# Nanobody variants against Shimia PilP

An arginine on one strand of the target, the pilus assembly protein PilP from Shimia, sat among tryptophan, tyrosine, asparagine and aspartate side chains of the starting nanobody. Nothing here was measured: every structure and outcome was computed.

Target sequence: MSDKTPKHVADQATTKGAMRQRNRLTLIGVMGNEKNPYALLMTTNRRILRVKLGDNTPGGRVAAIGKDTIVLNGGGRTTTLEIPG

Starting nanobody: EVQLVESGGGLVQAGGSLRLFCAASGFTVSNSIMAWLRQAPGKRREWVADIFGRGGTFYADSVKDRFTISRDNAKNTVSLQMNSLKPEDTAIYFCARYRIISGDGDTDIDSNYDYWGQGTQVTVSS

The two are predicted to dock like this:
Amino acid sequence: MSDKTPKHVADQATTKGAMRQRNRLTLIGVMGNEKNPYALLMTTNRRILRVKLGDNTPGGRVAAIGKDTIVLNGGGRTTTLEIPG
Amino acid sequence: EVQLVESGGGLVQAGGSLRLFCAASGFTVSNSIMAWLRQAPGKRREWVADIFGRGGTFYADSVKDRFTISRDNAKNTVSLQMNSLKPEDTAIYFCARYRIISGDGDTDIDSNYDYWGQGTQVTVSS
């Protein structure tokens, strides 16, 4: 992973205990086809959400769905989640 | 009709191993997100491990590196290999299928799972 993140994002990513955004959603899969992809997200309460481009989630609005990634926009922030491992 | 039937439980000494099986009917496990849960005496049911349709797996910290969840698509079964068992692992073990919620759906439902089996007892003696 190439990770030259903006200073603001890097500070958020390294602040232990104060940061809860990654604990709220985990990307567990990307499915569908190239024109209509969807993603499966797991919440901290272990619920499974099926989301598509433009859907609202606890981590923000779905801005993009890649092969193994999802991009969420919310609160002036962009968060990229990758399939773990 | 959806059914999940667990098997493979029993009595084992600490340090031993057991393999649990979950036979599914009425749906295809490879198209679902499956979990093992357990309930120890006097405690709430707790999550143990997940397996996703594409084979990704997750584990509770208490069982990580000792338990392995797997799937046999030809037999439509999910398994839990349990190694290095401890008395604390004593519980009824349940196989379950996750409920999938659309992004605009209600996430405050009572259960993360829409089907369970009846469970299989695992007892680990010291």

Numbering runs sequentially along each chain, without an antibody scheme. Target residues are marked "target" or "PilP", and all others belong to the binder.

That arginine, target R46, formed a salt bridge with D50 and touched W47, Y98 and N112. In CDR2, F52 and F58 covered a nonpolar patch made of target I28, M42 and P84, while CDR3 paired its backbone with target I48 and R50. Each candidate was built on the best design so far, called the reference, and compared with it.

## Candidate 1

The mutations were G to I at position 103 and D to E at position 108, both in CDR3. G103 had shared a backbone hydrogen bond with target R50, while D108 had no lasting contact. The predicted interaction was essentially unaffected, so the reference stayed. I103 kept the bond and reached target V51 and D55, I100 picked up target L40, and E108 remained free. The extra packing brought no evident benefit.

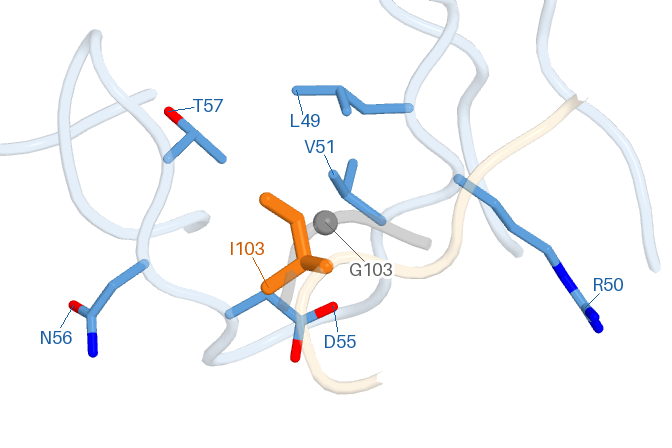
G to I at position 103 near target R50, V51 and D55, with the old side chain gray, the new one orange and target residues blue. Only one of the repeated predictions is pictured each time, with dashes for its possible hydrogen bonds; the discussion ignores those that don't recur across predictions.

## Candidate 2

F to S at position 52 was paired with I to F at position 100. F52 had rested on target I28 and M42, and I100, in CDR3, on target I48 and R50. The computed effect was strongly unfavorable for binding. No reliable complex emerged. Serine may have uncovered the nonpolar patch, or phenylalanine may have crowded the strand.

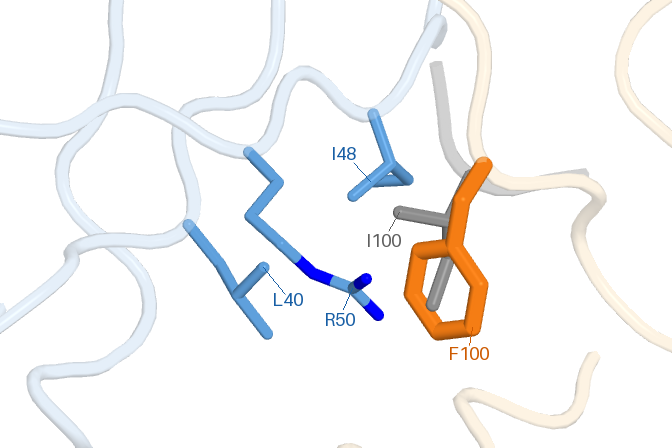
I to F at position 100, overlaid on the reference pose beside target L40, I48 and R50.

## Candidate 3

This candidate carried I to Q at position 100 and T to R at position 107. I100 had lain against target I48 and R50, and the backbone of T107, also in CDR3, had bonded to target R47. Modelled binding moved downward from the reference. The binder's placement was uncertain, but weaker nonpolar packing or added positive charge near the target's arginines could account for it.

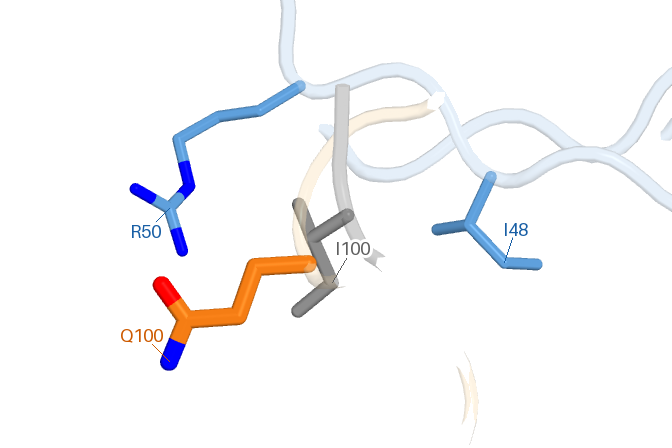
I to Q at position 100, overlaid on the reference pose beside target I48 and R50.

## Candidate 4

D to Y at position 50 came with T to I at position 107. D50, in CDR2, had paired with target R46, and the T107 backbone with target R47. In the prediction, the variant seemed to bind far less strongly than the reference. Its geometry was unresolved. Tyrosine removed the charge facing the arginine and added bulk, a plausible cause.

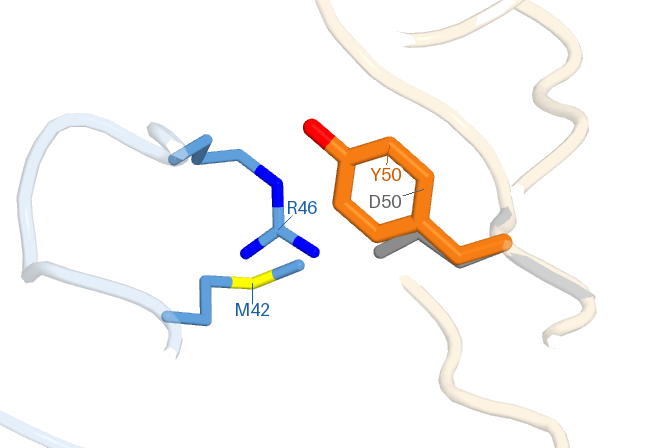
D to Y at position 50, superimposed on the reference pose near target M42 and R46.

## Candidate 5

D to Y at position 50 and I to E at position 100 replaced the salt-bridge partner of target R46 and the side chain lying on target I48 and R50. Taken together, they were expected to bind much less tightly. No dependable pose resulted. A carboxylate at position 100 apparently could not stand in for the one at position 50.

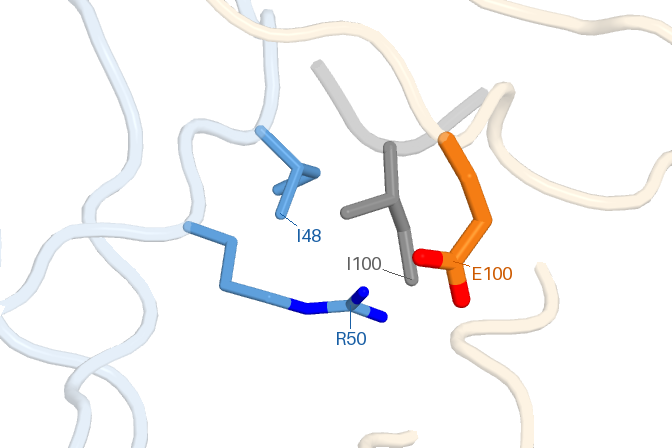
I to E at position 100, superimposed on the reference pose near target I48 and R50.

## Candidate 6

Both mutations fell in CDR2: D to N at position 50, opposite target R46, and F to I at position 58, whose ring had covered target I28 and P84. Under this variant, the modelled interaction was heavily disfavored. New contacts could not be assigned. Asparagine has aspartate's shape without its charge, suggesting that charge mattered, although losing the ring may also have contributed.

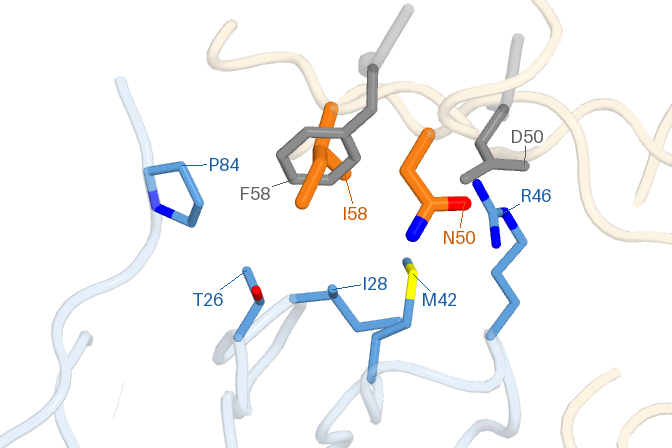
D to N at position 50 and F to I at position 58, with target I28, M42, R46 and P84.

## Candidate 7

D to S at position 50 accompanied I to F at position 100. The aspartate had engaged target R46, and the isoleucine target I48 and R50. The predicted effect on binding was very unfavorable. The complex was too uncertain to inspect, but a short, neutral serine was presumably a poor partner for the arginine.

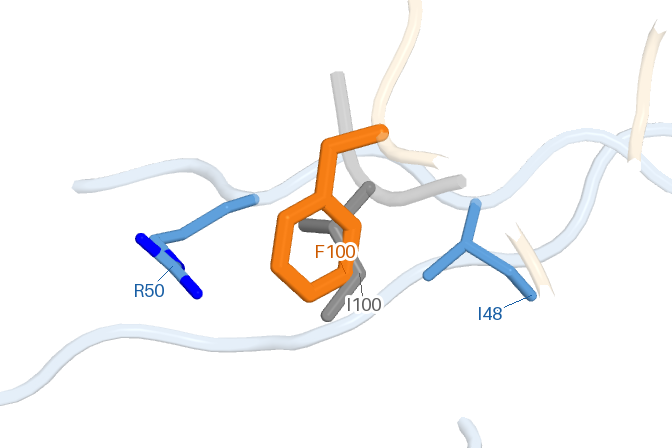
I to F at position 100, placed on the reference pose with target I48 and R50.

## Candidate 8

The mutations were F to Y at position 58, which had contacted target I28 and P84, and T to Q at position 107, whose backbone had bonded to target R47. Per the model, binding moved neither clearly up nor down, and neither mutation was kept. Y58 only grazed target P84. Q107 retained the hydrogen bond, probably because a backbone contact depends little on the side chain.

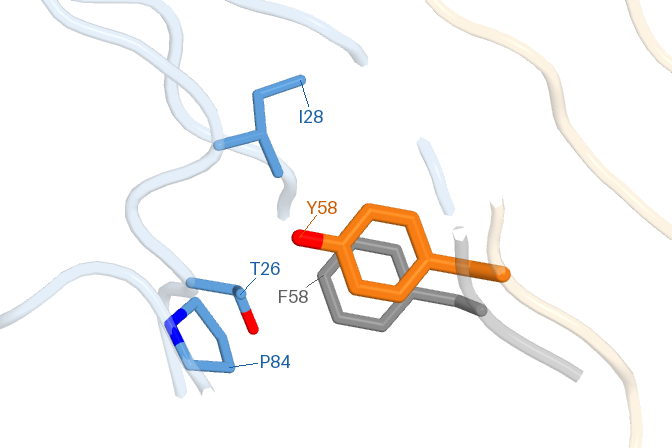
F to Y at position 58, with target T26, I28 and P84.

## Candidate 9

The sole mutation was N to D at position 112, in CDR3. N112 had hydrogen-bonded to the backbone of target N45 and R46, leaned on that arginine, and bonded to target R47. The variant appeared, by prediction, to bind far less strongly. No trustworthy pose was found. An acid might seem suited to nearby arginines, but aspartate lacks the amide hydrogens that asparagine can donate to backbone carbonyls, and this was the likely cost.

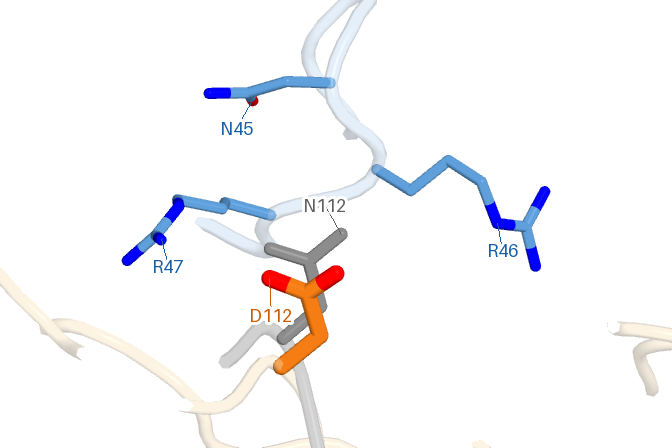
N to D at position 112, with target N45, R46 and R47.

## Candidate 10

D to F at position 50 was combined with R to V at position 99. D50 had neutralized target R46, while R99, in CDR3, had only brushed target I48. As a pair, they were predicted to bind much less tightly than the reference. The arrangement was undetermined. Leaving the arginine without its countercharge was again a likely explanation.

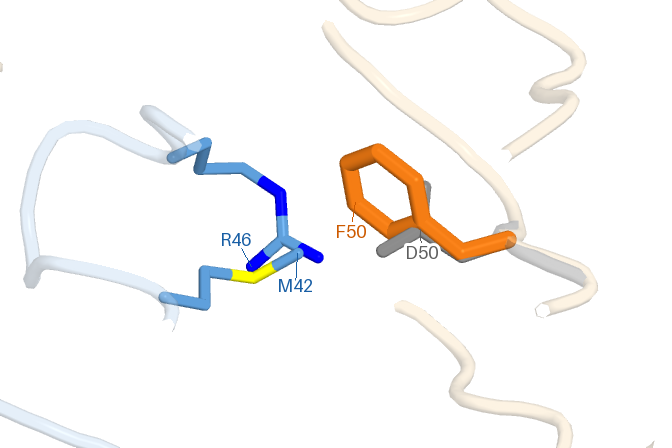
D to F at position 50, overlaid on the reference pose beside target M42 and R46.

## Candidate 11

This candidate had F to Y at position 52 and N to H at position 112. F52 had covered target I28 and M42, and N112 had bonded to target N45, R46 and R47. The computed interaction was strongly disfavored, with no credible pose. Histidine may have fitted the asparagine's hydrogen bonds poorly, or the tyrosine hydroxyl may have been awkward on the nonpolar patch.

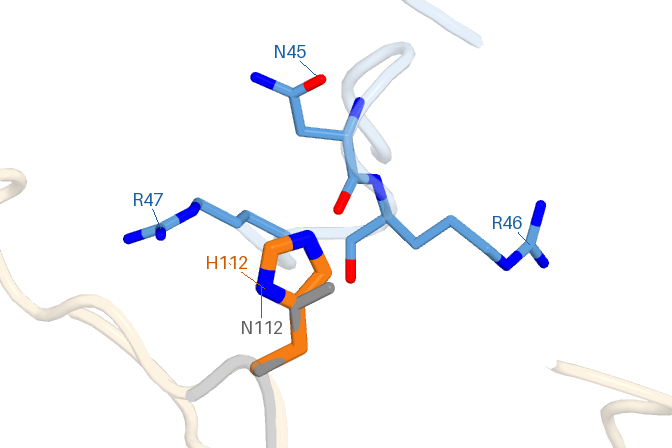
N to H at position 112, placed on the reference pose with target N45, R46 and R47.

## Candidate 12

G to L at position 56 changed a CDR2 residue that had no persistent target contact. The predicted effect was favorable for binding, and this candidate became the reference. L56 settled on target I28, and target M42 now touched F58 instead of Y98. Leucine probably helped by extending the nonpolar cover where glycine had offered no side chain.

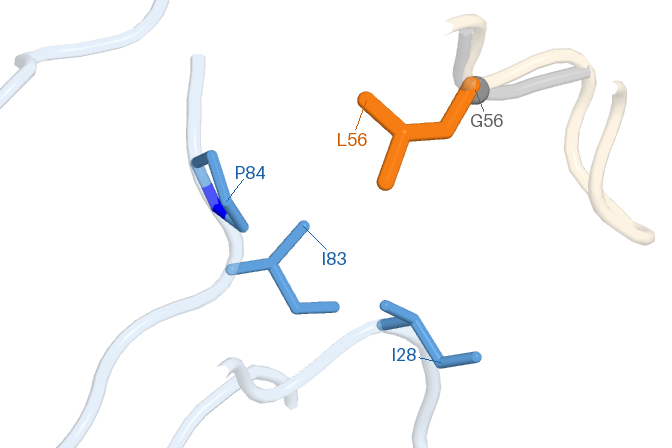
G to L at position 56, with target I28, I83 and P84.

## Candidate 13

CDR3 received I to F at position 101 and G to D at position 105. I101 had touched target R47 and L49 and paired its backbone with target I48 and R50, whereas G105 had no regular partner. Modelled binding moved upward, and both mutations were carried forward. F101 kept the backbone bonds and target R47 but lost target L49, and D105 stayed free. These contacts did not explain the gain.

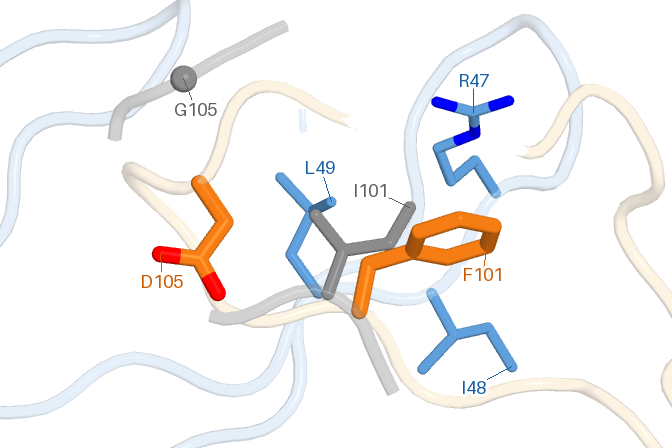
I to F at position 101 and G to D at position 105, with target R47, I48 and L49.

## Candidate 14

G to L at position 103 came with I to D at position 109. Both CDR3 residues had bonded through their backbones, G103 to target R50 and I109 to target R47. The variant seemed to bind more strongly in the model and became the reference. L103 traded its bond for packing on target V51 and D55, while D109 kept its own. Negative charge may have suited this arginine-rich surface, but neither mutation could be credited separately.

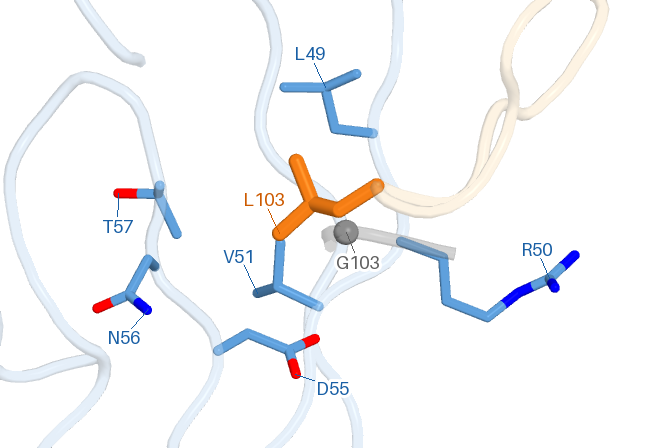
G to L at position 103, with target R50, V51, D55 and N56.

## Candidate 15

The mutations were R to N at position 54 and F to S at position 101. In the reference, R54 of CDR2 formed a salt bridge with target D68, and F101 lay on target R47. Together they were expected to bind far less tightly, and were dropped. N54 bonded to the backbone of target I28, S101 kept only its backbone pairing, and N112 lost its bond to the target R46 backbone. Losing the salt bridge, the ring or both probably lay behind the decline.

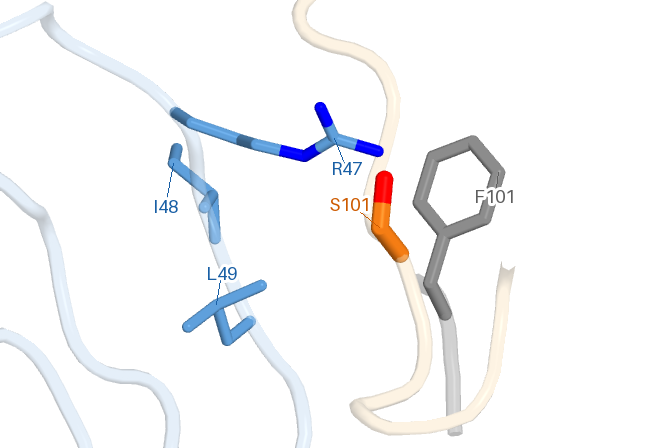
F to S at position 101, with target R47, I48 and L49.

## Candidate 16

R to Y at position 54 was joined by I to W at position 100. R54 had paired with target D68, and I100 had touched target L40 and R50. Under this variant, the predicted interaction was sharply disfavored. Y54 found no stable partner, while W100 spread across target M31, L40, I48 and R50. The broader packing apparently either fitted poorly or failed to repay the lost salt bridge.

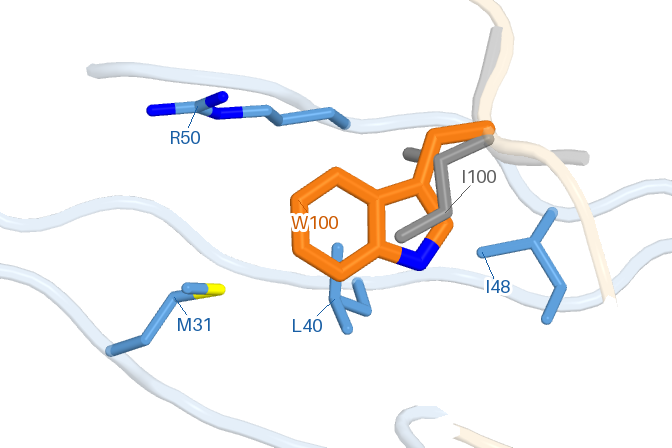
I to W at position 100, with target M31, L40, I48 and R50.

## Candidate 17

S to T at position 102 was paired with D to I at position 109. S102, in CDR3, had skimmed target R50, and the D109 backbone had bonded to target R47. The computed effect was about neutral for binding, leaving the reference in place. Both contacts persisted, suggesting that the side chain at position 109, and its charge, mattered little here.

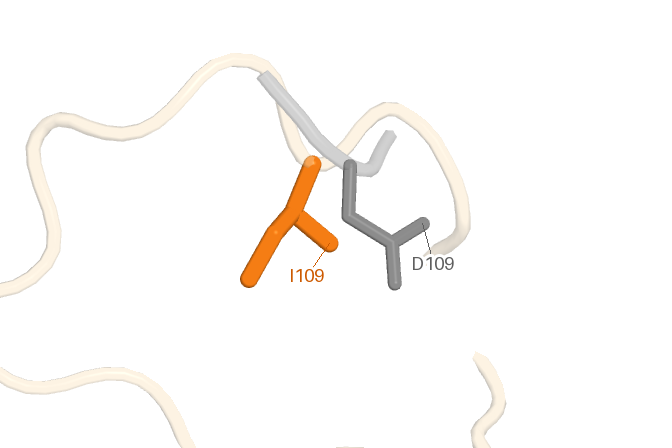
D to I at position 109, with no target residue near enough to be drawn.

## Candidate 18

This candidate carried I to L at position 33, in CDR1, and L to G at position 103. I33 had contacted target I48, and L103 target V51 and D55. Per the model, binding moved upward, and the variant became the reference. L33 reached target L40 as well as I48, G103 regained its backbone bond to target R50, and L56 re-established contact with target I28. Leucine's different branching or the restored strand pairing could have been responsible.

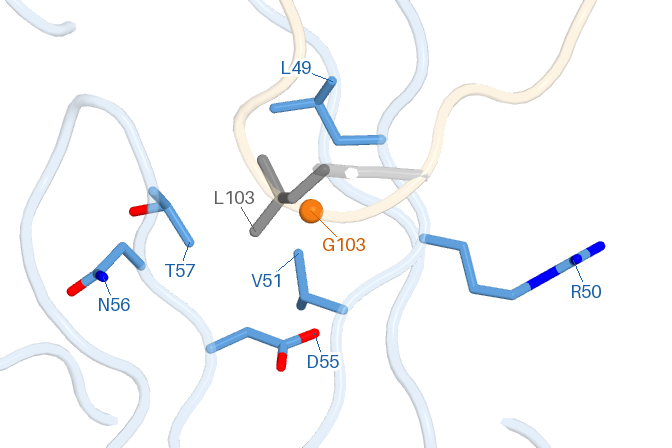
L to G at position 103, with target R50, V51, D55 and N56.

## Candidate 19

D to M at position 50 and I to L at position 100 replaced the residues facing target R46 and R50, respectively. The variant appeared in the prediction to bind far less strongly and was set aside. It could not be placed reliably. As with the other replacements of D50, the missing negative charge was the likeliest cause.

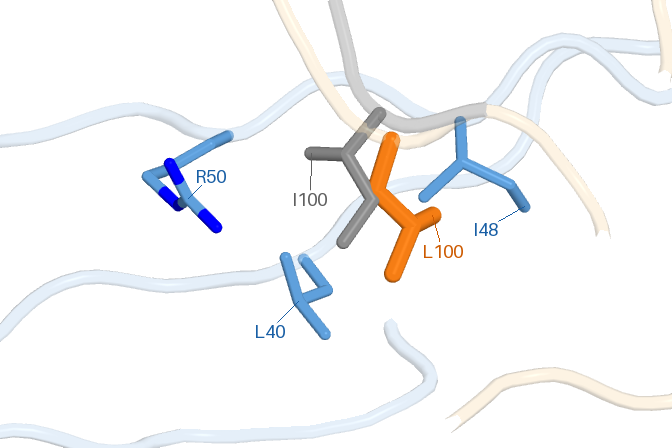
I to L at position 100, overlaid on the reference pose beside target L40, I48 and R50.

## The best design and what PilP favored

Candidate 18 ranked highest, with predicted binding far better than that of the start. It differed from the start by L33, L56, F101, D105 and D109, and its interface was modelled with confidence.

Final nanobody: EVQLVESGGGLVQAGGSLRLFCAASGFTVSNSLMAWLRQAPGKRREWVADIFGRGLTFYADSVKDRFTISRDNAKNTVSLQMNSLKPEDTAIYFCARYRIFSGDDDTDDDSNYDYWGQGTQVTVSS

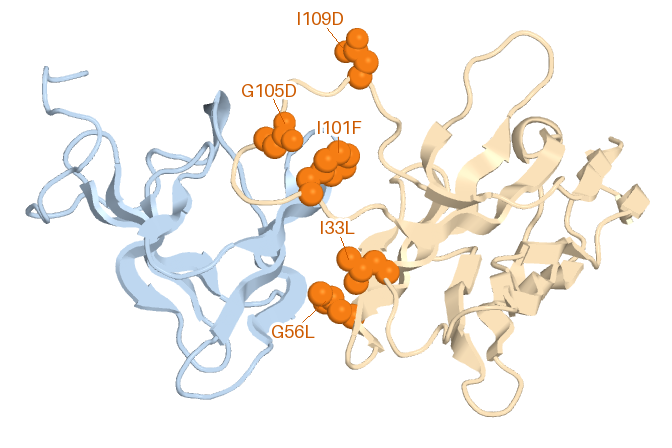
The whole final complex, with the target pale blue, the binder pale orange and side chains that differ from the start as orange spheres.

Around target R46, the predictions favored aspartate at position 50 for the salt bridge and asparagine at position 112 for hydrogen bonds to the target backbone, alongside the untested aromatics W47 and Y98. A single mutation supported the importance of N112. Every candidate lacking D50 fared far worse, though each carried a second change.

On the patch around target I28, they favored nonpolar cover from F52, L56 and an aromatic ring at position 58, with L56 the only gain isolated by itself. Along the strand bearing target I48 and R50, the preferred design had leucine at position 33, isoleucine at 100, and backbone pairing through F101 and G103. It also kept R54 opposite target D68. These latter preferences rested on paired mutations.

Positions 103 and 107 to 109 tolerated some variety, and more contacts did not reliably mean better predicted binding. The changes to avoid, according to the predictions, were those that removed either salt bridge, replaced the amide at position 112 or the isoleucine at 100, or cut the rings at positions 52 and 101 down to small polar side chains.